# Reading a minibinder's interface with a Bosea DUF4142 protein

The starting design was a helical minibinder of 63 residues, modelled with its second and third helices lying across a helical face of the target, a DUF4142 domain-containing protein from an unclassified Bosea.

Target sequence: MLRRNLIIALGLVLPAQAWAQPQGKTTDAEPSRAAAPAAGPAELRHANDTLAAGMSSLAMSEVAVRRASGDIRQFAEFEVAEQRDVAAVLKLRGHQAQQSIDDPTRAMVDRLTTTNAGEQLDAAYLTAQAEGHQRLLDIQQAYLREGQDPHSRAVAMLIKGRVQEHIQLIGRLQKKD

Starting binder: MRSIERKIDEFKKLVKDEEGRAIFKALKKMFRKTIRYGKITNDPDAVDRFEKDIREIAKELLR

Co-folded model of the target and the binder:
Amino acid sequence: MLRRNLIIALGLVLPAQAWAQPQGKTTDAEPSRAAAPAAGPAELRHANDTLAAGMSSLAMSEVAVRRASGDIRQFAEFEVAEQRDVAAVLKLRGHQAQQSIDDPTRAMVDRLTTTNAGEQLDAAYLTAQAEGHQRLLDIQQAYLREGQDPHSRAVAMLIKGRVQEHIQLIGRLQKKD
Amino acid sequence: MRSIERKIDEFKKLVKDEEGRAIFKALKKMFRKTIRYGKITNDPDAVDRFEKDIREIAKELLR
């Protein structure tokens, strides 16, 4: 009376070929040219933090496109388009934003949706944008201090320059000369 | 302004990889928005600052 339960093939196949099959380098690495590390923790952090902050600014700006007017609405339209362009560049580098926005962003979108249109909405929107742009700037500067990948550095320089210009514009819109 | 876009296109030709060329393509789109921003920012130096950024990005991608 033979039970097959006890004959566990150890299945321990020590394939001599296992060391030859990983030619793809398909782990989390994104190879760069000769000196590049695999997509390292700094590059991944930079991309993820940039995409998260960009999604937040984009979500708030879509409210302002609908509810603001004049120069505030025009700024919101440019912000939506620019954050989409930034996300597209990072996507070409193999990074992808998750579809969800975080709870603080959702709360701010709700606040901007229910605030009275006009000066109250404009001030709340510009304050949130000033805070979000400062966070974006800090992300770029942190990467540029220690990041080594030339493409990631170029993307960080691109974003830093646009964010600095937007910070100045937000300040002018808040002061209203 | 066409000269700045032509400069971007020249840098793009020098870059050998697809990712570097995509970065210059994005710069060109963003430059066009910077021109439109000039009307609402009243900032005559914004274009010059963008051009400086383009040169630094090119230095990074071409070294």
């Amino acid at each position: 009376m033979l039970r097959r339960n006890l004959i566990i093939a150890l299945g321990l196949v020590l394939p001599a070929q296992a060391w030859a099959q990983p030619q793809g380098k398909t782990t989390d690495a994104e190879p760069s040219r000769a000196a590049a590390p695999a997509a390292g923790p700094a590059e991944l952090r930079h991309a993820n933090d940039t995409l998260a902050a960009g999604m937040s600014s984009l979500a708030m700006s879509e409210v302002a496109v609908r509810r603001a007017s004049g120069d505030i609405r025009q700024f919101a339209e440019f912000e939506v388009a620019e954050q989409r362009d930034v996300a597209a560049v990072l996507k070409l580098r193999g990074h992808q934003a998750q579809q969800s926005i975080d709870d603080p962003t959702r709360a701010m979108v709700d606040r901007l949706t229910t605030t009275n249109a006009g000066e109250q909405l404009d001030a709340a929107y510009l304050t949130a944008q000033a805070e979000g742009h400062q966070r974006l700037l800090d992300i770029q500067q942190a990467y540029l201090r220690e990041g080594q990948d030339p493409h990631s550095r170029a993307v960080a320089m691109l974003i830093k320059g646009r964010v600095q210009e937007h910070i100045q514009l937000i300040g002018r819109l808040q002061k209203k000369d | 302004m066409r000269s700045i876009e032509r400069k971007i296109d020249e840098f793009k030709k020098l870059v050998k990889d697809e990712e570097g060329r995509a970065i210059f393509k994005a710069l060109k789109k963003m430059f066009r928005k910077t021109i439109r921003y000039g009307k609402i920012t009243n900032d005559p130096d914004a274009v010059d600052r963008f051009e400086k950024d383009i040169r630094e990005i090119a230095k990074e991608l071409l070294r």

Binder helix 2 ran from the target's R93 and H151, past L158 and R162, to F78 and Q74. Helix 3 came back alongside it, with the binder's F50 against target R162 and its I57, E60 and L61 over the target stretch from P150 to L158. Salt bridges tied binder E19 to target R93, K29 and K33 to D85, D43 to R172, R49 to E165, D53 to R162 and E60 to R153.

All structures and binding outcomes here came from a structure prediction model, and none was measured. Each round made one or more swaps in the parent sequence, meaning the best binder up to that point. Residues numbered above 63 are the target's, and lower numbers are the binder's unless stated otherwise.

## Helix 3 and the patch around H151

In round 1, the binder with E60->D was expected to bind far less avidly than the parent sequence. E60 had rested against P150, R153, A154 and M157 while forming a salt bridge with R153. Aspartate, one methylene shorter, kept the bridge but lost the packing, which suggested that charge alone was not enough here.

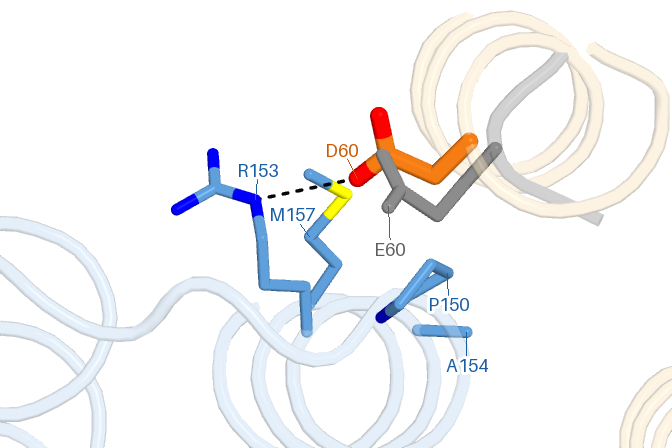
E60->D beside target P150, R153, A154 and M157, with the old side chain gray, the new one orange and target residues blue. Only one of the repeated predictions is pictured each time, with dashes for its possible hydrogen bonds; the text goes by what most predictions agree on, which may be fewer bonds.

With A26->W, E60->Q and L61->S in round 2, the binder appeared in the model to underperform the parent badly. A26 had only grazed V89 and L158, whereas the bulky tryptophan pressed against D85, V86, L158 and I159, and the binder took a different pose. Q60 held only M157, and the small, polar S61 gave up most of leucine's contact with H151 and A154. No single swap could be blamed.

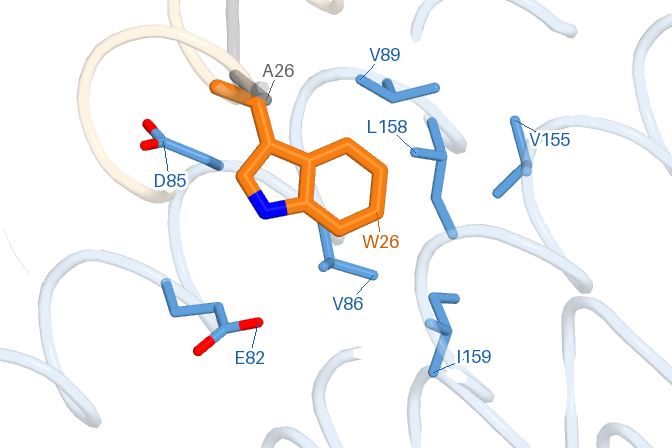
A26->W near target D85, V86, L158 and I159, with the old binder laid onto the new pose.

Round 3's swaps, A22->V, I57->V and L61->F, sharply compromised predicted affinity. Locally little seemed amiss: V22 met L92 more fully than alanine had, V57 still lay on M157 and L158, and F61 on H151 and A154. Elsewhere, E19 replaced D17 in hydrogen bonding to H151, and the D53 bridge to R162 disappeared. Resizing these hydrophobic side chains may have disturbed how the helices seated.

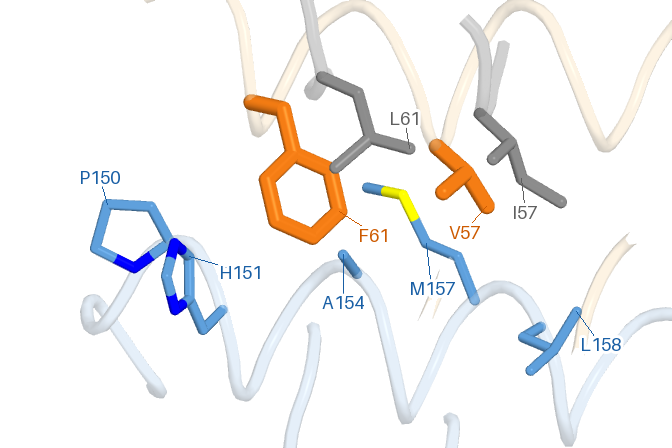
I57->V and L61->F opposite target H151, A154, M157 and L158.

The round 4 binder, with I23->G, was expected to bind much less avidly than the parent. Isoleucine had sat against H151 and V155, and glycine offers no side chain and tends to destabilize a helix. The pose shifted, E19 lost its bridge to R93, and the binder's first helix met the target's own R3 and L6. I23 therefore looked like an anchor.

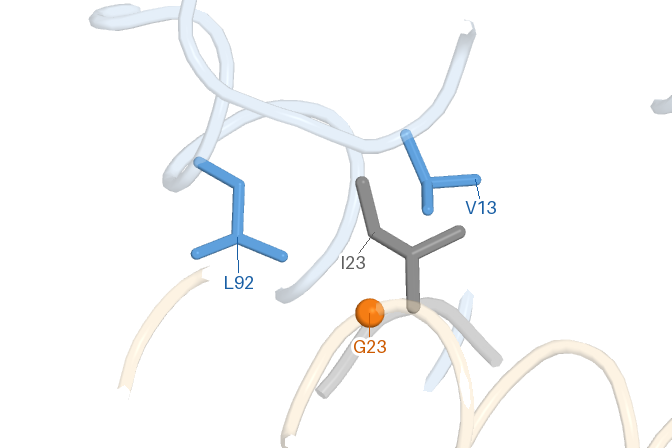
I23->G with target V13 and L92, the old binder laid onto the new pose.

With R63->V in round 5, the binder appeared to match the parent in predicted binding. The terminal arginine had been near the similarly positive R153, and valine made no lasting contact. Removing that possible repulsion brought no evident gain, perhaps because a chain end can move aside. R63 stayed.

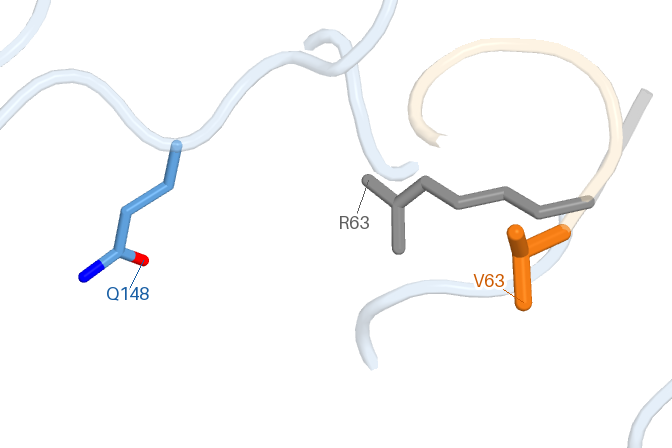
R63->V near target Q148.

## The surface around R162 and E165

In round 6, T34->K, D43->E and F50->L together spared predicted affinity. T34 had hydrogen bonded to R162. Lysine instead reached F78 and formed salt bridges with E82 and E165, although it brought positive charge close to R162. E43 kept the bridge to R172, while L50 only brushed R162 and R49 lost its bridge to E165. Gains and losses may have cancelled, and the parent was retained.

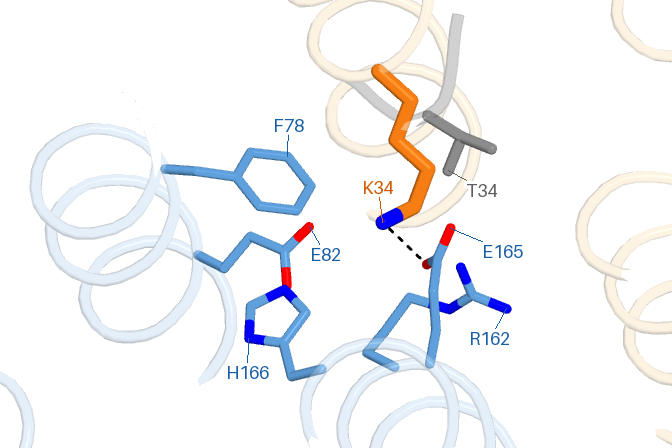
T34->K among target F78, E82, R162 and E165.

The binder with F50->D, in round 7, was expected to bind less avidly than the parent. Aspartate replaced the ring's contact with R162 by a salt bridge, but D53 lost its own bridge to that arginine. The swap seemingly just moved an ion pair while giving up a broad aromatic surface.

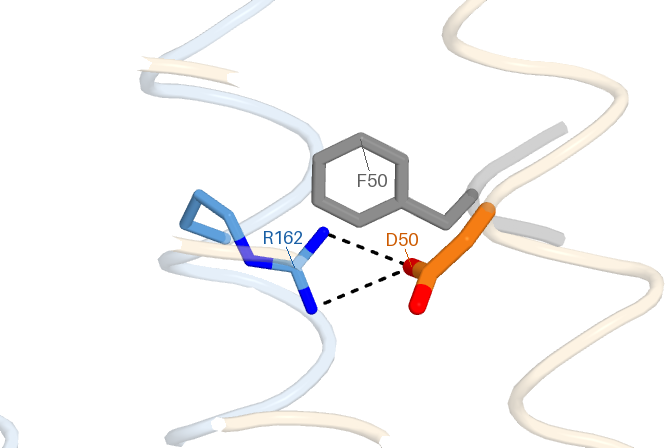
F50->D next to target R162.

With F50->L alone in round 8, the binder appeared to underperform the parent in the model. Leucine made no persistent contact with the target, so hydrophobicity was apparently insufficient, and a flat ring probably suited the arginine better. The result also hinted that T34->K, D43->E or both had offset this swap in round 6.

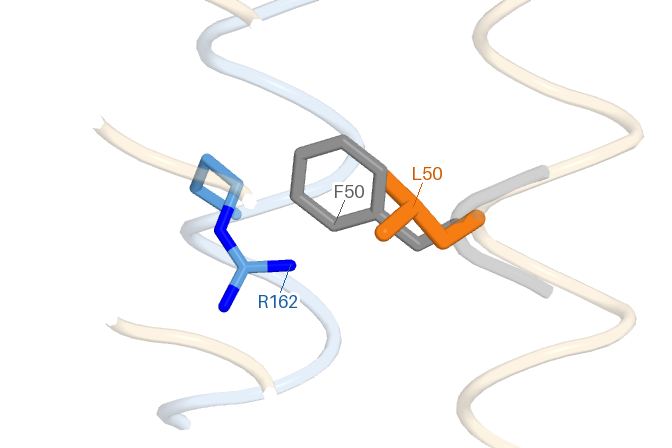
F50->L next to target R162.

Round 9 combined I40->V, R49->K and I57->M, which compromised predicted affinity. V40 added D71 and L169 to the existing Q74 contact, and K49 kept the E165 bridge while hydrogen bonding to Q168. However, M57 held L158 without M157, E60 left P150, and D43 lost its bridge to R172. Those losses may have outweighed the gains, though no swap was isolated.

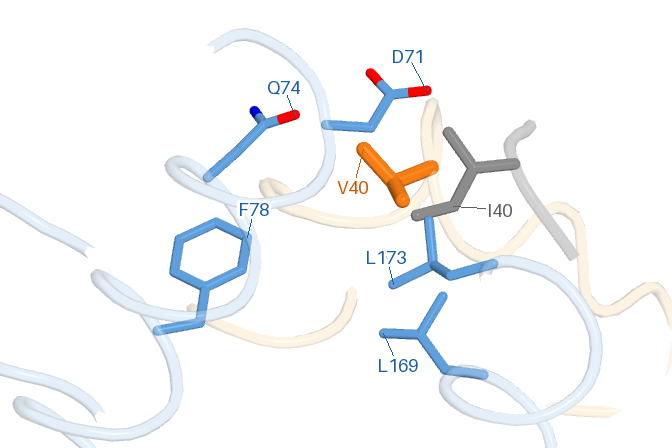
I40->V near target D71, Q74 and L169.

## Along helix 2, from H151 to F78

In round 10, the binder with G20->E was expected to bind more avidly than the parent, and it became the new parent sequence. Glutamate only skimmed H151, as glycine had, so direct contact did not explain the gain. Nearby, E19 made a backbone hydrogen bond to H151 as D17 lost its bond there. Farther off, I40 reached D71 and D53 lost its R162 bridge. The effect was plausibly indirect, since an acidic residue can steady a helix's first turn.

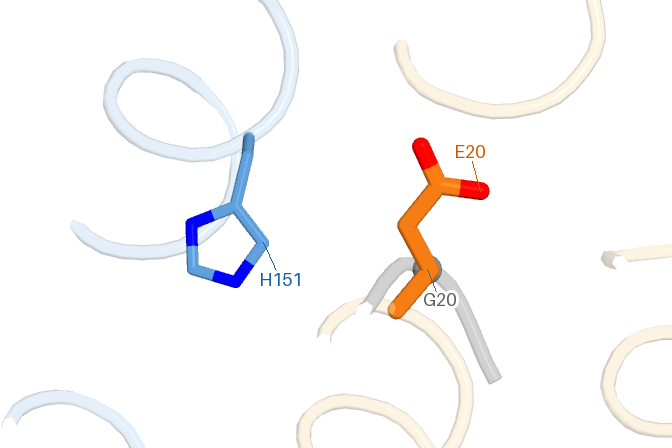
G20->E beside target H151.

With E18->Y, E20->D and L61->A in round 11, the modelled binder appeared to fall far short of the parent. Y18 and D20 lost the faint contacts their predecessors had made with L92 and H151, and A61 only skirted A154, where leucine had sat firmly. The pose shifted, and E19 lost both its R93 bridge and its backbone bond to H151. This end of the interface seemed to have loosened, through any or all of the swaps.

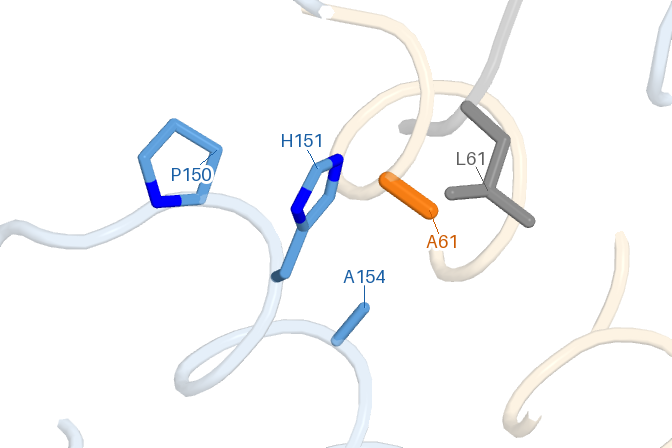
L61->A near target P150, H151 and A154, with the old binder laid onto the new pose.

Round 12's I23->Y, T41->M and F50->D severely compromised predicted affinity. The model could not place this binder reliably, so there were no new contacts to interpret. The swaps replaced I23 against H151 and V155, T41 by L169 and R172, and F50 against R162. F50->D had already fared poorly alone, and tyrosine may have been too large for position 23.

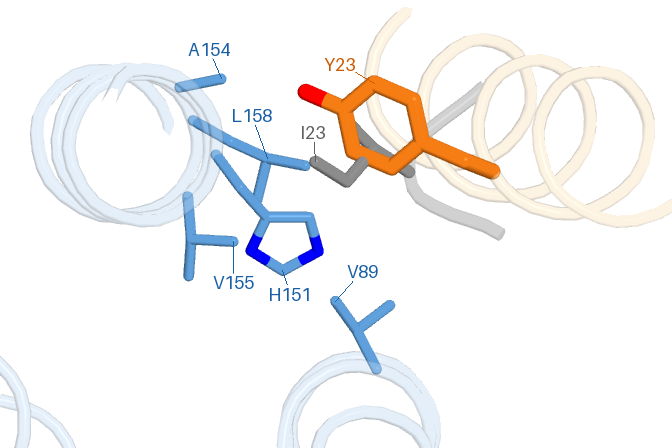
I23->Y near target H151, V155 and L158, with the variant laid onto the earlier design's pose.

The round 13 binder, carrying K33->N, R36->I and G38->E, was expected to bind more avidly than the parent, and all three swaps were carried forward. N33 stayed on F78 and traded lysine's D85 bridge and A81 contact for a hydrogen bond to E82. I36 added Q74 to the F78 contact that arginine had made, and a compact hydrophobic group is a reasonable partner for that ring. E38, like glycine, had no stable target contact but may have firmed up the helix. T34 also gained a hydrogen bond to E165, while Y37 left F78 and H166. The credit belonged to the set as a whole.

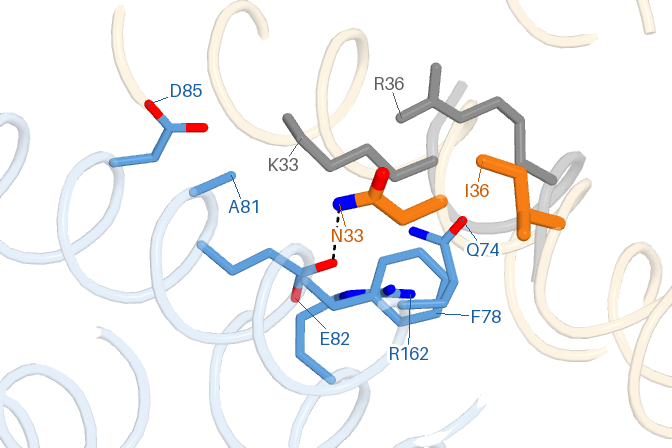
K33->N and R36->I near target Q74, F78, E82 and D85.

With L27->M in round 14, the binder appeared to equal the parent in predicted binding. Both side chains lay against L158, so either seemed able to supply the nonpolar surface there. L27 was kept.

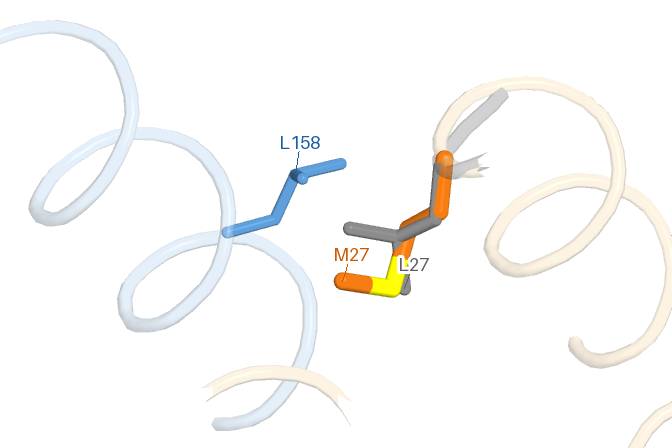
L27->M against target L158.

In round 15, E20->L heavily compromised predicted affinity. Leucine lost even the faint touch on H151, the pose shifted, E19's backbone bond to H151 vanished, and T34 came away from E165. Leucine forms helices readily, so simply replacing glycine was probably not the benefit in round 10. Glutamate's charge or polarity may have mattered, though its own contacts did not show how.

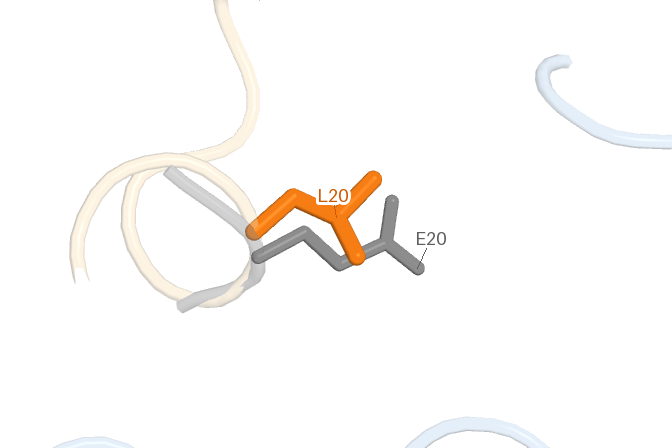
E20->L, with the old binder laid onto the new pose and no target residue close enough to draw.

The binder with E19->D, in round 16, was expected to bind about as avidly as the parent, which stayed unchanged. Aspartate kept the R93 salt bridge and the backbone bond to H151, and leaned on H151 in place of L92. Unlike position 60, this site apparently tolerated the shorter acid.

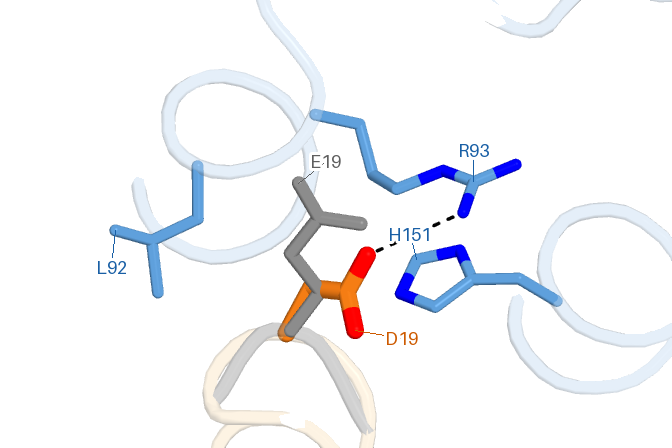
E19->D among target L92, R93 and H151.

## The faces opposite R153 and R162

With E60->Q alone in round 17, the binder appeared to match the parent in the model and was not adopted. Glutamine kept the contacts with P150, R153 and M157, added A154, and replaced the salt bridge with a hydrogen bond to R153. Although the parent had changed since round 2, this pointed toward the other swaps as the trouble there.

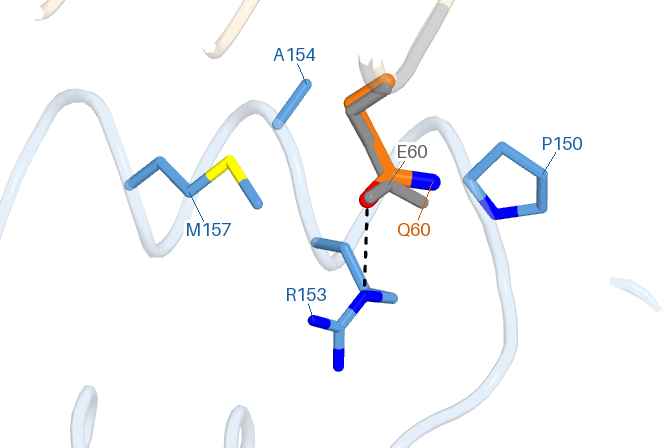
E60->Q beside target P150, R153, A154 and M157.

Round 18's E60->L also spared predicted affinity, and E60 remained. Leucine lay against P150, R153 and A154 with no polar bond at all. Taken with the aspartate and glutamine results, this suggested that covering the patch mattered more than pairing with its charge.

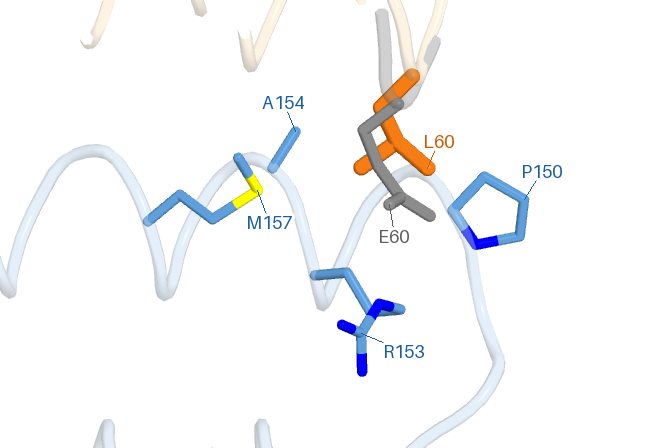
E60->L beside target P150, R153, A154 and M157.

In round 19, the binder with T34->H, I36->V and F50->T was expected to bind far less avidly than the parent. H34 preserved threonine's hydrogen bonds to R162 and E165, but the smaller V36 lost Q74 and T50 scarcely reached R162. Y37 moved from E165 and Q168 to F78, and D43 regained its R172 bridge. Losing the F50 ring probably contributed, given rounds 7 and 8, but its share could not be separated.

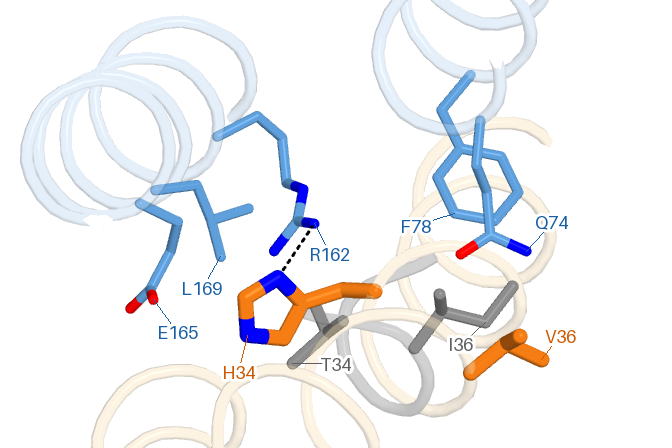
T34->H and I36->V near target Q74, F78, R162 and E165, with the old binder laid onto the new pose.

## The whole interface

The best design was the round 13 binder, carrying G20->E, K33->N, R36->I and G38->E. It was predicted to bind far better than the starting design, with a confidently modelled interface.

Final binder: MRSIERKIDEFKKLVKDEEERAIFKALKKMFRNTIIYEKITNDPDAVDRFEKDIREIAKELLR

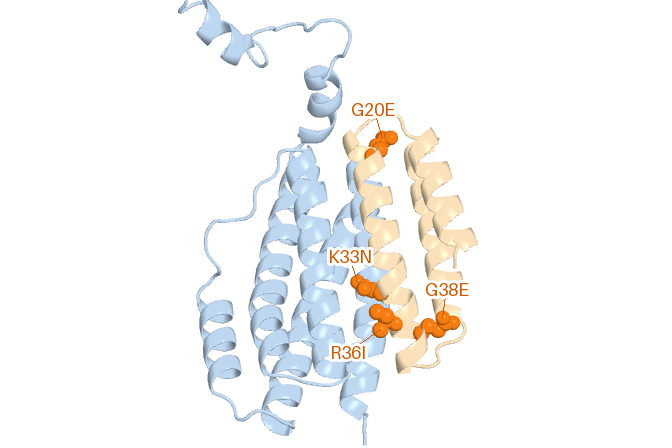
The whole final complex, with the target pale blue, the binder pale orange and side chains that differ from the start shown as orange spheres.

For this target, the predictions favored a hydrophobic core with I23 against H151 and V155, leucine or methionine at 27 against L158, and an aromatic F50 against R162. M30, I57 and L61 completed that core, though none was varied alone. Position 60 needed enough side chain to cover the patch around P150 and R153, and glutamate, glutamine and leucine all served.

At one end, the predictions favored glutamate at 20 and accepted either acid at 19, facing R93. At the other, they favored N33, I36 and E38 as a set, with N33 and I36 on F78, T34 bonding to R162 and E165, and Y37 and I40 extending the contact to L169 and Q74.

The swaps to avoid, by these predictions, were glycine at 23, leucine at 20, aspartate at 60, and aspartate or leucine alone at 50. Combinations that resized L61 also fared badly. Above all, the predictions gave no reason to trade close packing for a salt bridge.